# A minibinder at the surface of a PadR regulator

The target was a PadR family transcriptional regulator from Natronoarchaeum.

Target sequence: MALFDRTAFQRDLLFIIASADRPSGQDIKARFEAEAATDVNRGNVYPNLDTLVEEGYVEKGRLDSRTNYYSLTEKGFHRLRQRHEWERAKLSSVRLES

Starting binder: GISEAAAEAYKAAQERFEEEGIEDPVLGLILLSVMTKYLPPEVRIATIKLYIDDNPGDTEQVAAANERIAQLEARIAREEAEAEEENN

In silico complex, binder last:
Amino acid sequence: MALFDRTAFQRDLLFIIASADRPSGQDIKARFEAEAATDVNRGNVYPNLDTLVEEGYVEKGRLDSRTNYYSLTEKGFHRLRQRHEWERAKLSSVRLES
Amino acid sequence: GISEAAAEAYKAAQERFEEEGIEDPVLGLILLSVMTKYLPPEVRIATIKLYIDDNPGDTEQVAAANERIAQLEARIAREEAEAEEENN
Repeated sequence: MALFDRTAFQRDLLFIIASADRPSGQDIKARFEAEAATDVNRGNVYPNLDTLVEEGYVEKGRLDSRTNYYSLTEKGFHRLRQRHEWERAKLSSVRLES
Repeated sequence: GISEAAAEAYKAAQERFEEEGIEDPVLGLILLSVMTKYLPPEVRIATIKLYIDDNPGDTEQVAAANERIAQLEARIAREEAEAEEENN
């Protein structure tokens, strides 16, 4: 399904989670803000992470008594792979020089 | 030990790469991380080093793999500091 049923923000969160080692919600937020050059409040990040957990793309664990971590599930990996391959296929119809 | 556990984990990942037709090093590193996420950090580091040995020509992916190693090393250091506090 290549994540067509996810918002652009949720897709971005999945890629950020994939590129990190068990990031906290604060880590994910900070990484997104650095790369997108825009502020994102906690009220936007955490509900979307919870949606990704509920849908089975991400699992949530405890890092300590106050902090959770997030990581991809097998399902999350496969959907991210489908998305990556779909994007790559779209760009391959344009002659890209190395 | 650590070396044996890492070799077993990496072999399992290579079998998954072949079964699923994963040829892209980016996807390989991600799948490796998913498959090994519950292993001790020291084993995960050793496994990533085996991945680097197999994929030496992709400088961006080697950099990404080394960043994961750095994160794991920081986790080990934090856990050691916490263990010392509990023993005091």

Every structure and outcome here reflects a computer prediction of the interface, and none comes from an experiment.

## Helix 4 and the target's D21 loop

We begin in the binder's helix 4, with R68Q, Q71F and R75K. R68 had hydrogen-bonded to the backbone of the target's A18 and A20, and Q71 and R75 to that of D21, with which R75 also formed a salt bridge. The candidate came out behind in the prediction. Q68 only grazed the target's S19, F71 rested on D21, and K75 sat near the like-charged R22. Losing those polar links to the target's loop probably explained the result.

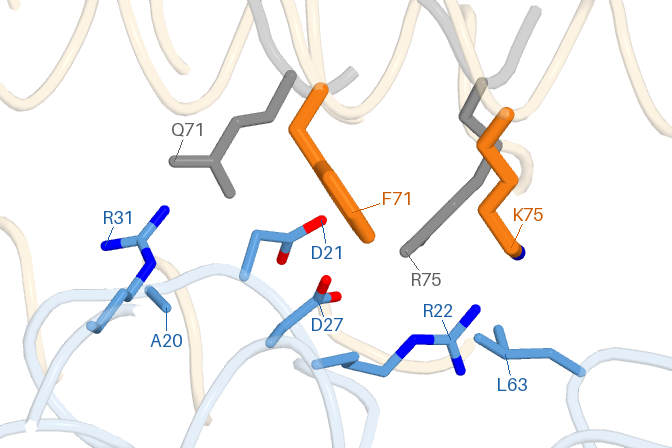
Q71F and R75K near the target's A20, D21 and R22, with old side chains gray, new ones orange and target residues blue. Here and below, any dashes link polar atoms that lie close in one sampled model; the discussion ignores those that don't recur across predictions.

## Around the target's F77 and R81

Next came R16Y, I22W and R75L, again on the starting sequence. R16 had paired with the target's E74, I22 had packed against F77, and R75 had paired with D21. These mutations were predicted to impair binding severely. No reliable complex emerged, so we can only suspect the removal of both salt bridges, or the bulk of tryptophan.

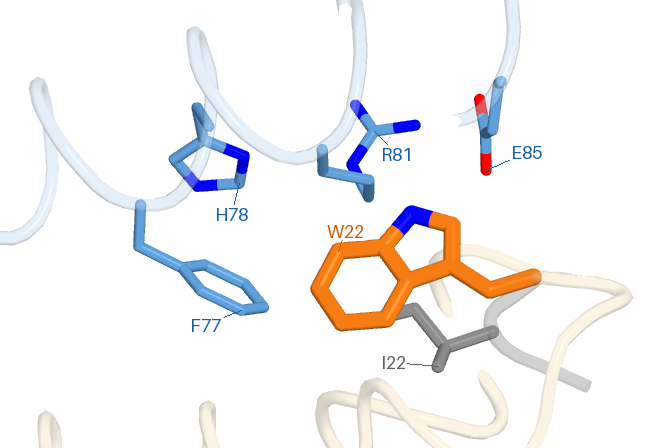
I22W beside the target's F77, H78 and R81.

Now consider E20Y with L31N. The binder's E20 had held the target's R81 through a salt bridge and a backbone hydrogen bond, while L31 lay against F77. This candidate was far inferior by the score, and its placement was uncertain. A small polar asparagine would plausibly cover an aromatic ring poorly, though the lost charge could also have mattered.

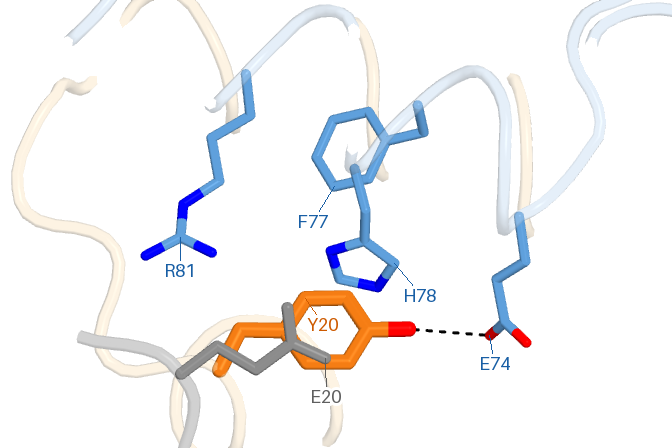
E20Y among the target's E74, F77, H78 and R81.

Another candidate combined L31Y, Y38H and R44Q. Besides L31's contact with F77, Y38 had hydrogen-bonded to the target's E59, and R44 had paired with D21 while lying close to the positive R22. The prediction put this one far ahead, and it became the parent sequence.

Y31 packed on both E74 and F77, H38 scarcely reached E59, and Q44 made no lasting contact. The binder's E20 traded its salt bridge for packing on H78, and K37 and R68 each lost a hydrogen bond. Broader coverage by tyrosine may have helped, as may relief of the repulsion from R22, but we cannot divide the credit.

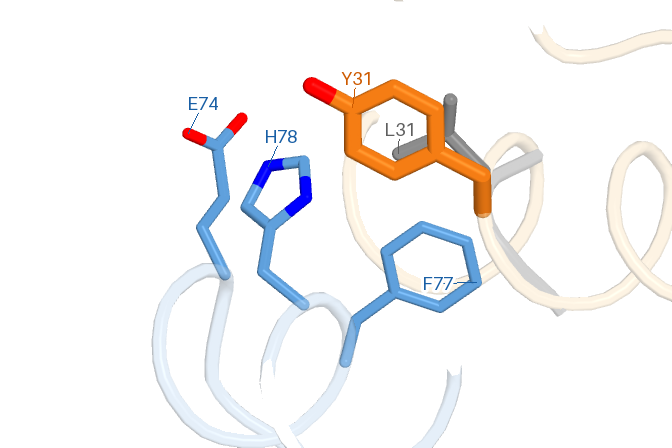
L31Y against the target's E74, F77 and H78.

On that parent came I22L and Y51L. I22, in the loop after helix 1, had touched the target's F77, while Y51, in helix 3, had no stable contact. The pair was predicted to improve binding and was carried into the new parent sequence. L22 now packed on the target's R81, E20 left H78, and L51 stayed off the interface. Leucine may have suited the hydrocarbon stem of that arginine, or position 51 may have acted through the binder's own fold.

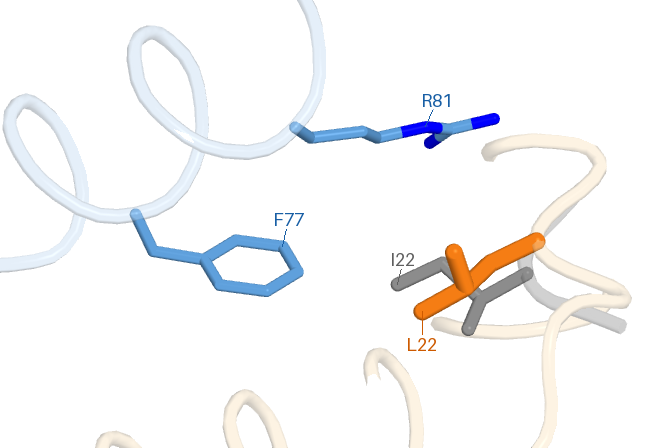
I22L with the target's F77 and R81.

## Helix 1 and outlying positions

I2V and S3E altered the start of helix 1, and T36I altered helix 2. None of the old residues had steadily touched the target. The prediction was essentially unchanged, and the parent stayed. The new side chains made no contacts either, which probably explained the indifference.

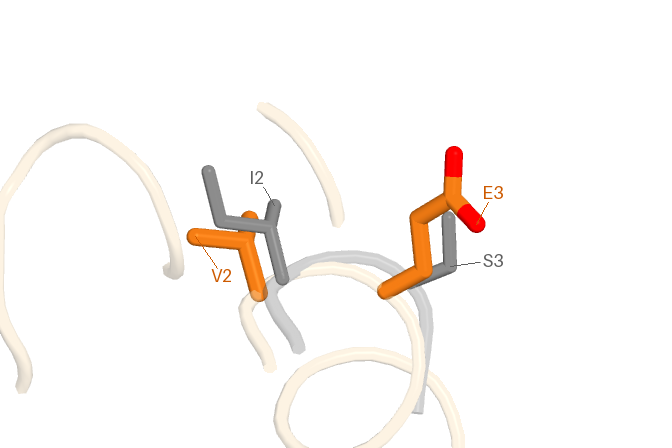
I2V and S3E, with no target residue near enough to draw.

E18K in helix 1 and A77K in helix 4 also replaced binder residues without target contacts. This candidate was predicted to bind more weakly. Neither lysine reached the target, yet E20 and G21 lost their backbone hydrogen bonds to R81, Y31 came off E74, and E20 approached that like-charged glutamate. The added positive charge may have shifted the binder indirectly, though the contacts did not show how.

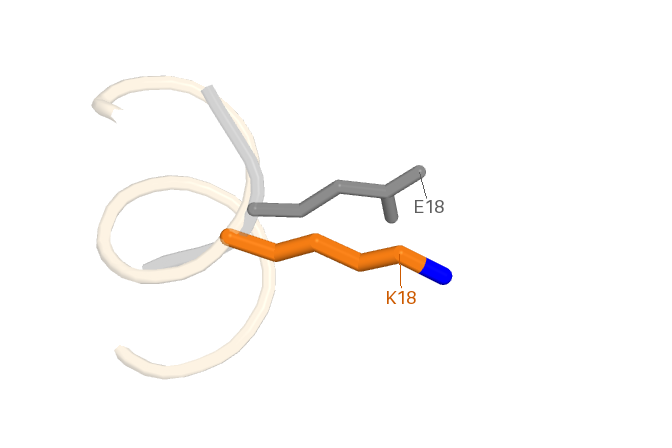
E18K, with no target residue within drawing range.

## Helix 2 and the target's helical face

Then we have L27F with R75Q. In the parent, L27 of helix 2 nestled against the target's F77, R81 and H84, and R75 paired with D21 and packed on R22. The candidate fell far behind in the prediction. F27 kept the same neighbors, and Q75 hydrogen-bonded to R22, but the salt bridge was gone. So were the backbone bonds from E20 and G21 to R81, and Y31's packing on H78. The larger ring may have nudged the neighboring loop out of place.

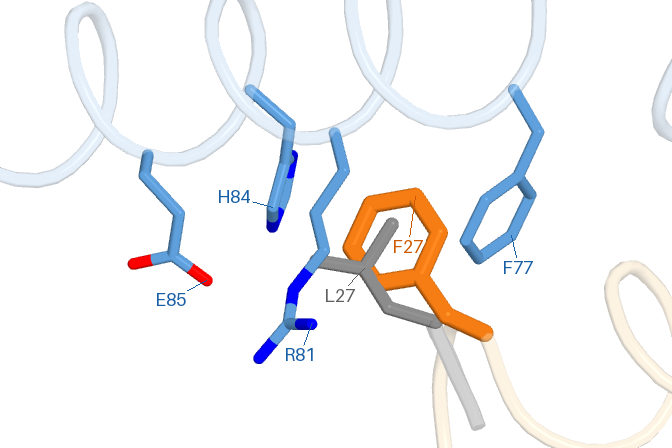
L27F among the target's F77, R81, H84 and E85.

L27F appeared again, this time with K37Y and L72Y. The binder's K37 had formed a salt bridge with the target's E59 and hydrogen bonds with S71 and the L72 backbone. The binder's own L72, in helix 4, had rested on D21. Binding was predicted to be much weaker.

F27 and Y72 kept their predecessors' partners, while Y37 spread across the target's R22, E59, Y69 and S71 and made new hydrogen bonds. But the salt bridge disappeared, and both backbone bonds to R81 broke again. Notice that the added contacts apparently could not replace these polar links.

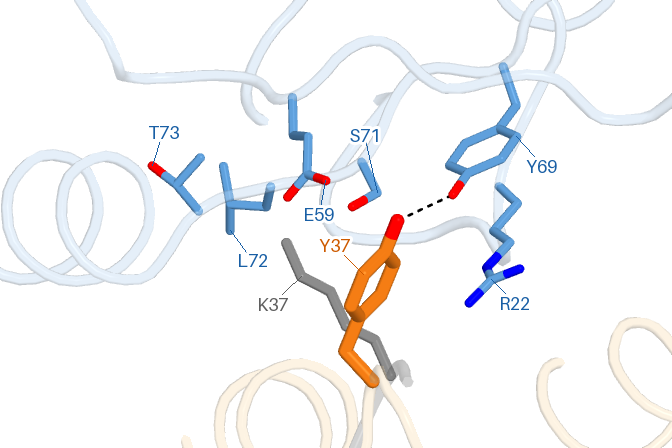
K37Y near the target's R22, E59, Y69 and S71.

L27W, V34Y and Q71R enlarged the binder's side chains at each site. L27 had occupied the patch we just saw, V34 had packed on the target's L72 and E74, and Q71 had bonded to the D21 backbone. By the score, the result was greatly inferior.

W27 additionally reached the target's L80 and hydrogen-bonded to H84, Y34 lay across T73, E74 and F77, and R71 faced the positive R31. Meanwhile, the binder's Y31 lost its packing on E74 and H78, and G21 let go of R81. Crowding and charge repulsion were both plausible causes.

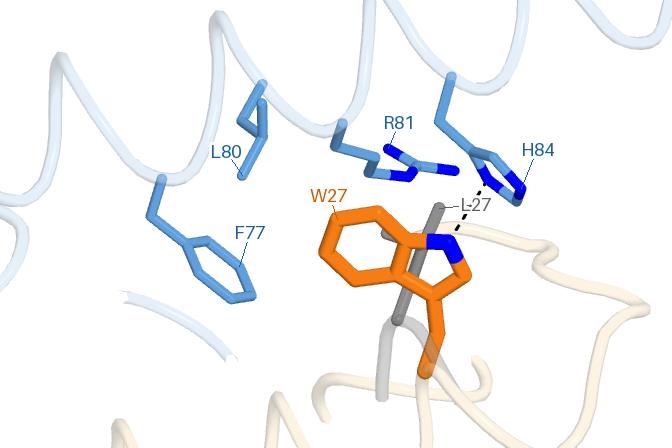
L27W with the target's F77, L80, R81 and H84.

L22I, Y31L and L51Y restored residues from the starting binder. L22 had packed on the target's R81, and L51 had no contact. Y31, in this parent, covered E74, F77 and H78 and hydrogen-bonded to E74. The reversions were predicted to impair binding. I22 and L31 touched only F77, the binder's L27 lost that ring, and Y51 stayed clear. Reduced coverage was one possible reason, but position 51 had changed too.

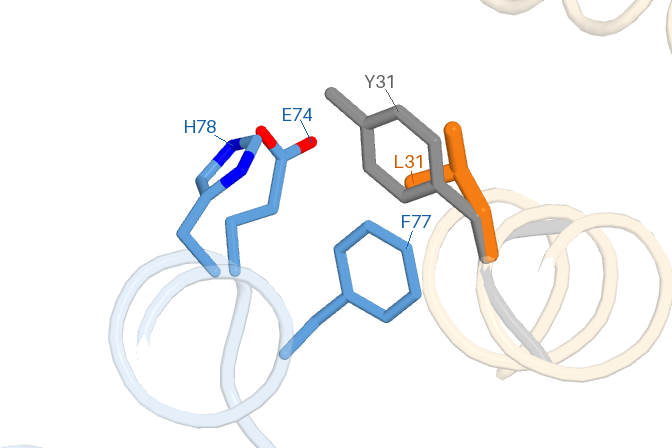
Y31L beside the target's E74, F77 and H78.

## The binder's helices and the loop at position 22

K11A in helix 1 and G28A in helix 2 changed residues that had no persistent target contact. The candidate came out level in the prediction and was not kept. Neither alanine engaged the target, and although alanine generally favors helices, no benefit showed.

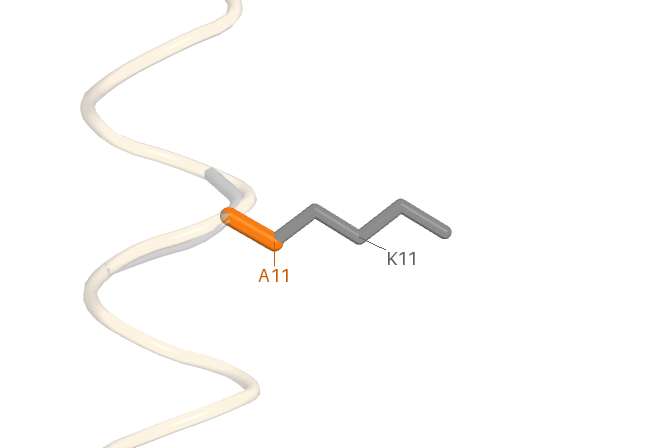
K11A, with no target residue close enough to show.

Consider next L22E, K37Y and R68N. L22 had leaned on the target's R81, K37 had paired with E59, and R68 had bonded to the A18 backbone and packed on D21. This combination was predicted to impair binding heavily. It yielded no trustworthy pose, perhaps because separate anchors had been disturbed at once.

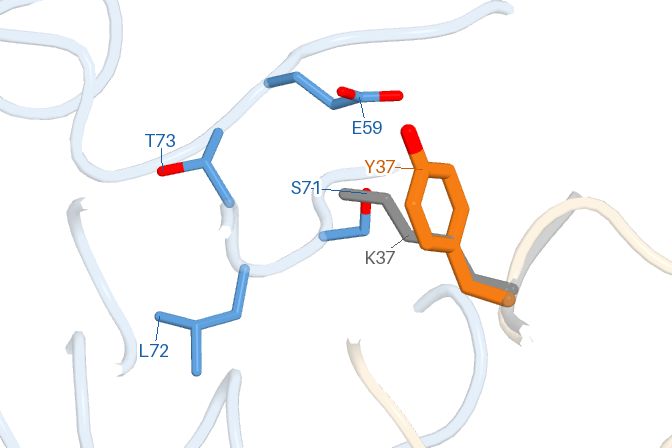
K37Y near the target's E59, S71, L72 and T73, with the variant laid onto the parent's pose.

A5E, in helix 1, was paired with G28A, and neither original residue had a steady partner on the target. Predicted binding stayed about the same, as did the parent sequence. Both replacements remained out of contact, suggesting tolerant positions.

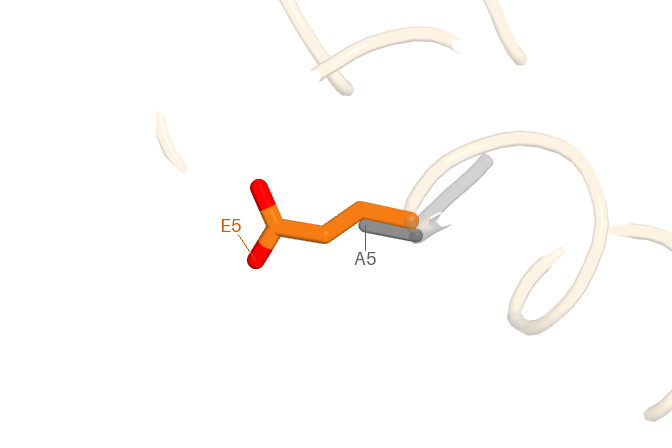
A5E, with no target residue near enough to appear.

L22D, R68M and R75L replaced the leucine on the target's R81 and the arginines that held the A18 backbone and D21. The candidate was predicted to bind far more weakly. D22 lay near the target's negative E85, M68 merely packed on D21, and L75 lost contact. The binder's S33 and Q44 found hydrogen bonds to D21 and R22, but both backbone bonds to R81 vanished. Repulsion at one end and lost polar anchors at the other probably combined.

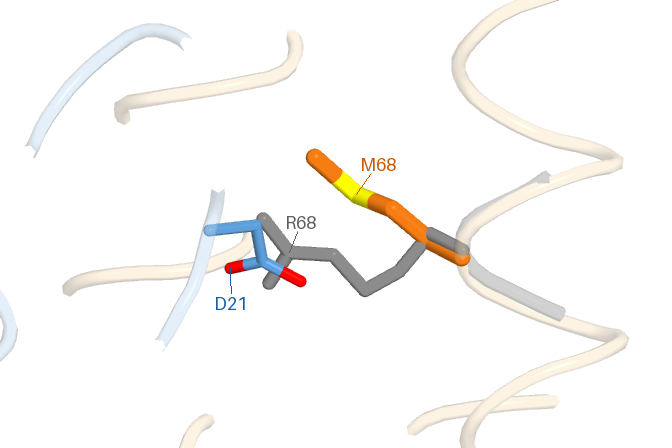
R68M beside the target's D21, with the old binder laid onto the new pose.

Y31W, V34S and R68I changed the tyrosine spanning the target's E74, F77 and H78, the valine on L72 and E74, and the arginine bonded to A18. The prediction placed this candidate far behind, with no dependable binding arrangement. Serine offers little nonpolar surface and isoleucine's side chain cannot hydrogen-bond, but any blame remained a guess.

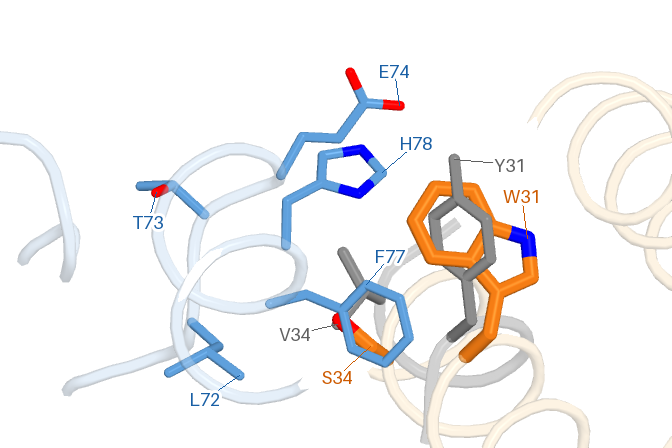
Y31W and V34S near the target's L72, E74, F77 and H78.

L22I and Y31L returned, now with I45V in helix 3. L22 had touched the target's R81 and Y31 the patch around F77, while I45 had no contact. The result was roughly equal by the score, and the parent was retained. I22 and L31 again touched only F77, and V45 stayed off the target.

This tempers our earlier reading, because L22 and Y31 were apparently not essential. The candidate differed from the previous reversion only at positions 45 and 51, and the contacts did not explain the different outcomes.

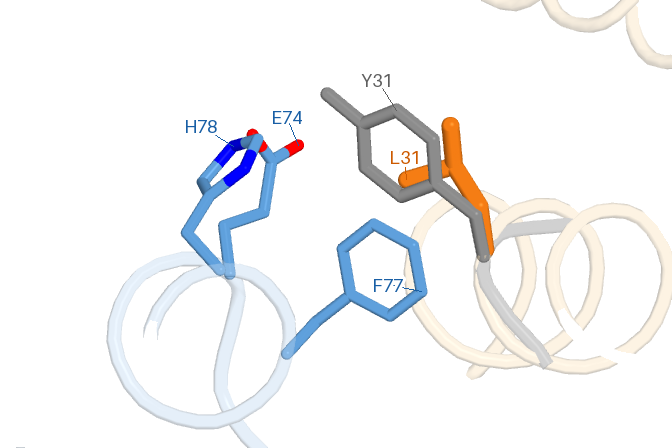
Y31L with the target's E74, F77 and H78.

## What this target wants

The best design carried I22L, L31Y, Y38H, R44Q and Y51L. It had a confidently modelled interface and was predicted to bind much more tightly than the start.

Final binder: GISEAAAEAYKAAQERFEEEGLEDPVLGLIYLSVMTKHLPPEVQIATIKLLIDDNPGDTEQVAAANERIAQLEARIAREEAEAEEENN

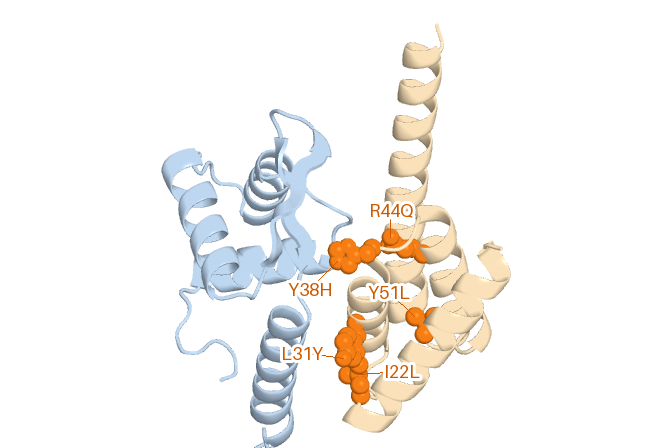
The final complex, with the target pale blue, the binder pale orange and side chains that differ from the start as orange spheres.

The predictions favored a nonpolar center on the target's F77 and its neighbors, formed by the binder's L27, I30 and V34, with tyrosine or leucine at 31 and leucine or isoleucine at 22. Around it they favored polar anchors: R16 paired with the target's E74, K37 with E59, and R75 with D21, while R68 and Q71 bonded to the backbone at A18 and D21. The binder's E20 and G21 held R81 through backbone hydrogen bonds, and every candidate seen to lose either bond came out behind.

Since mutations came in groups, the warnings are provisional. The predictions argued against aromatics at binder position 27, acids at 22, small polar residues at 31 or 34, and replacing K37, R68, Q71 or R75. They favored moderately sized nonpolar side chains, with those anchors intact, over bulkier ones that simply touched more of the target.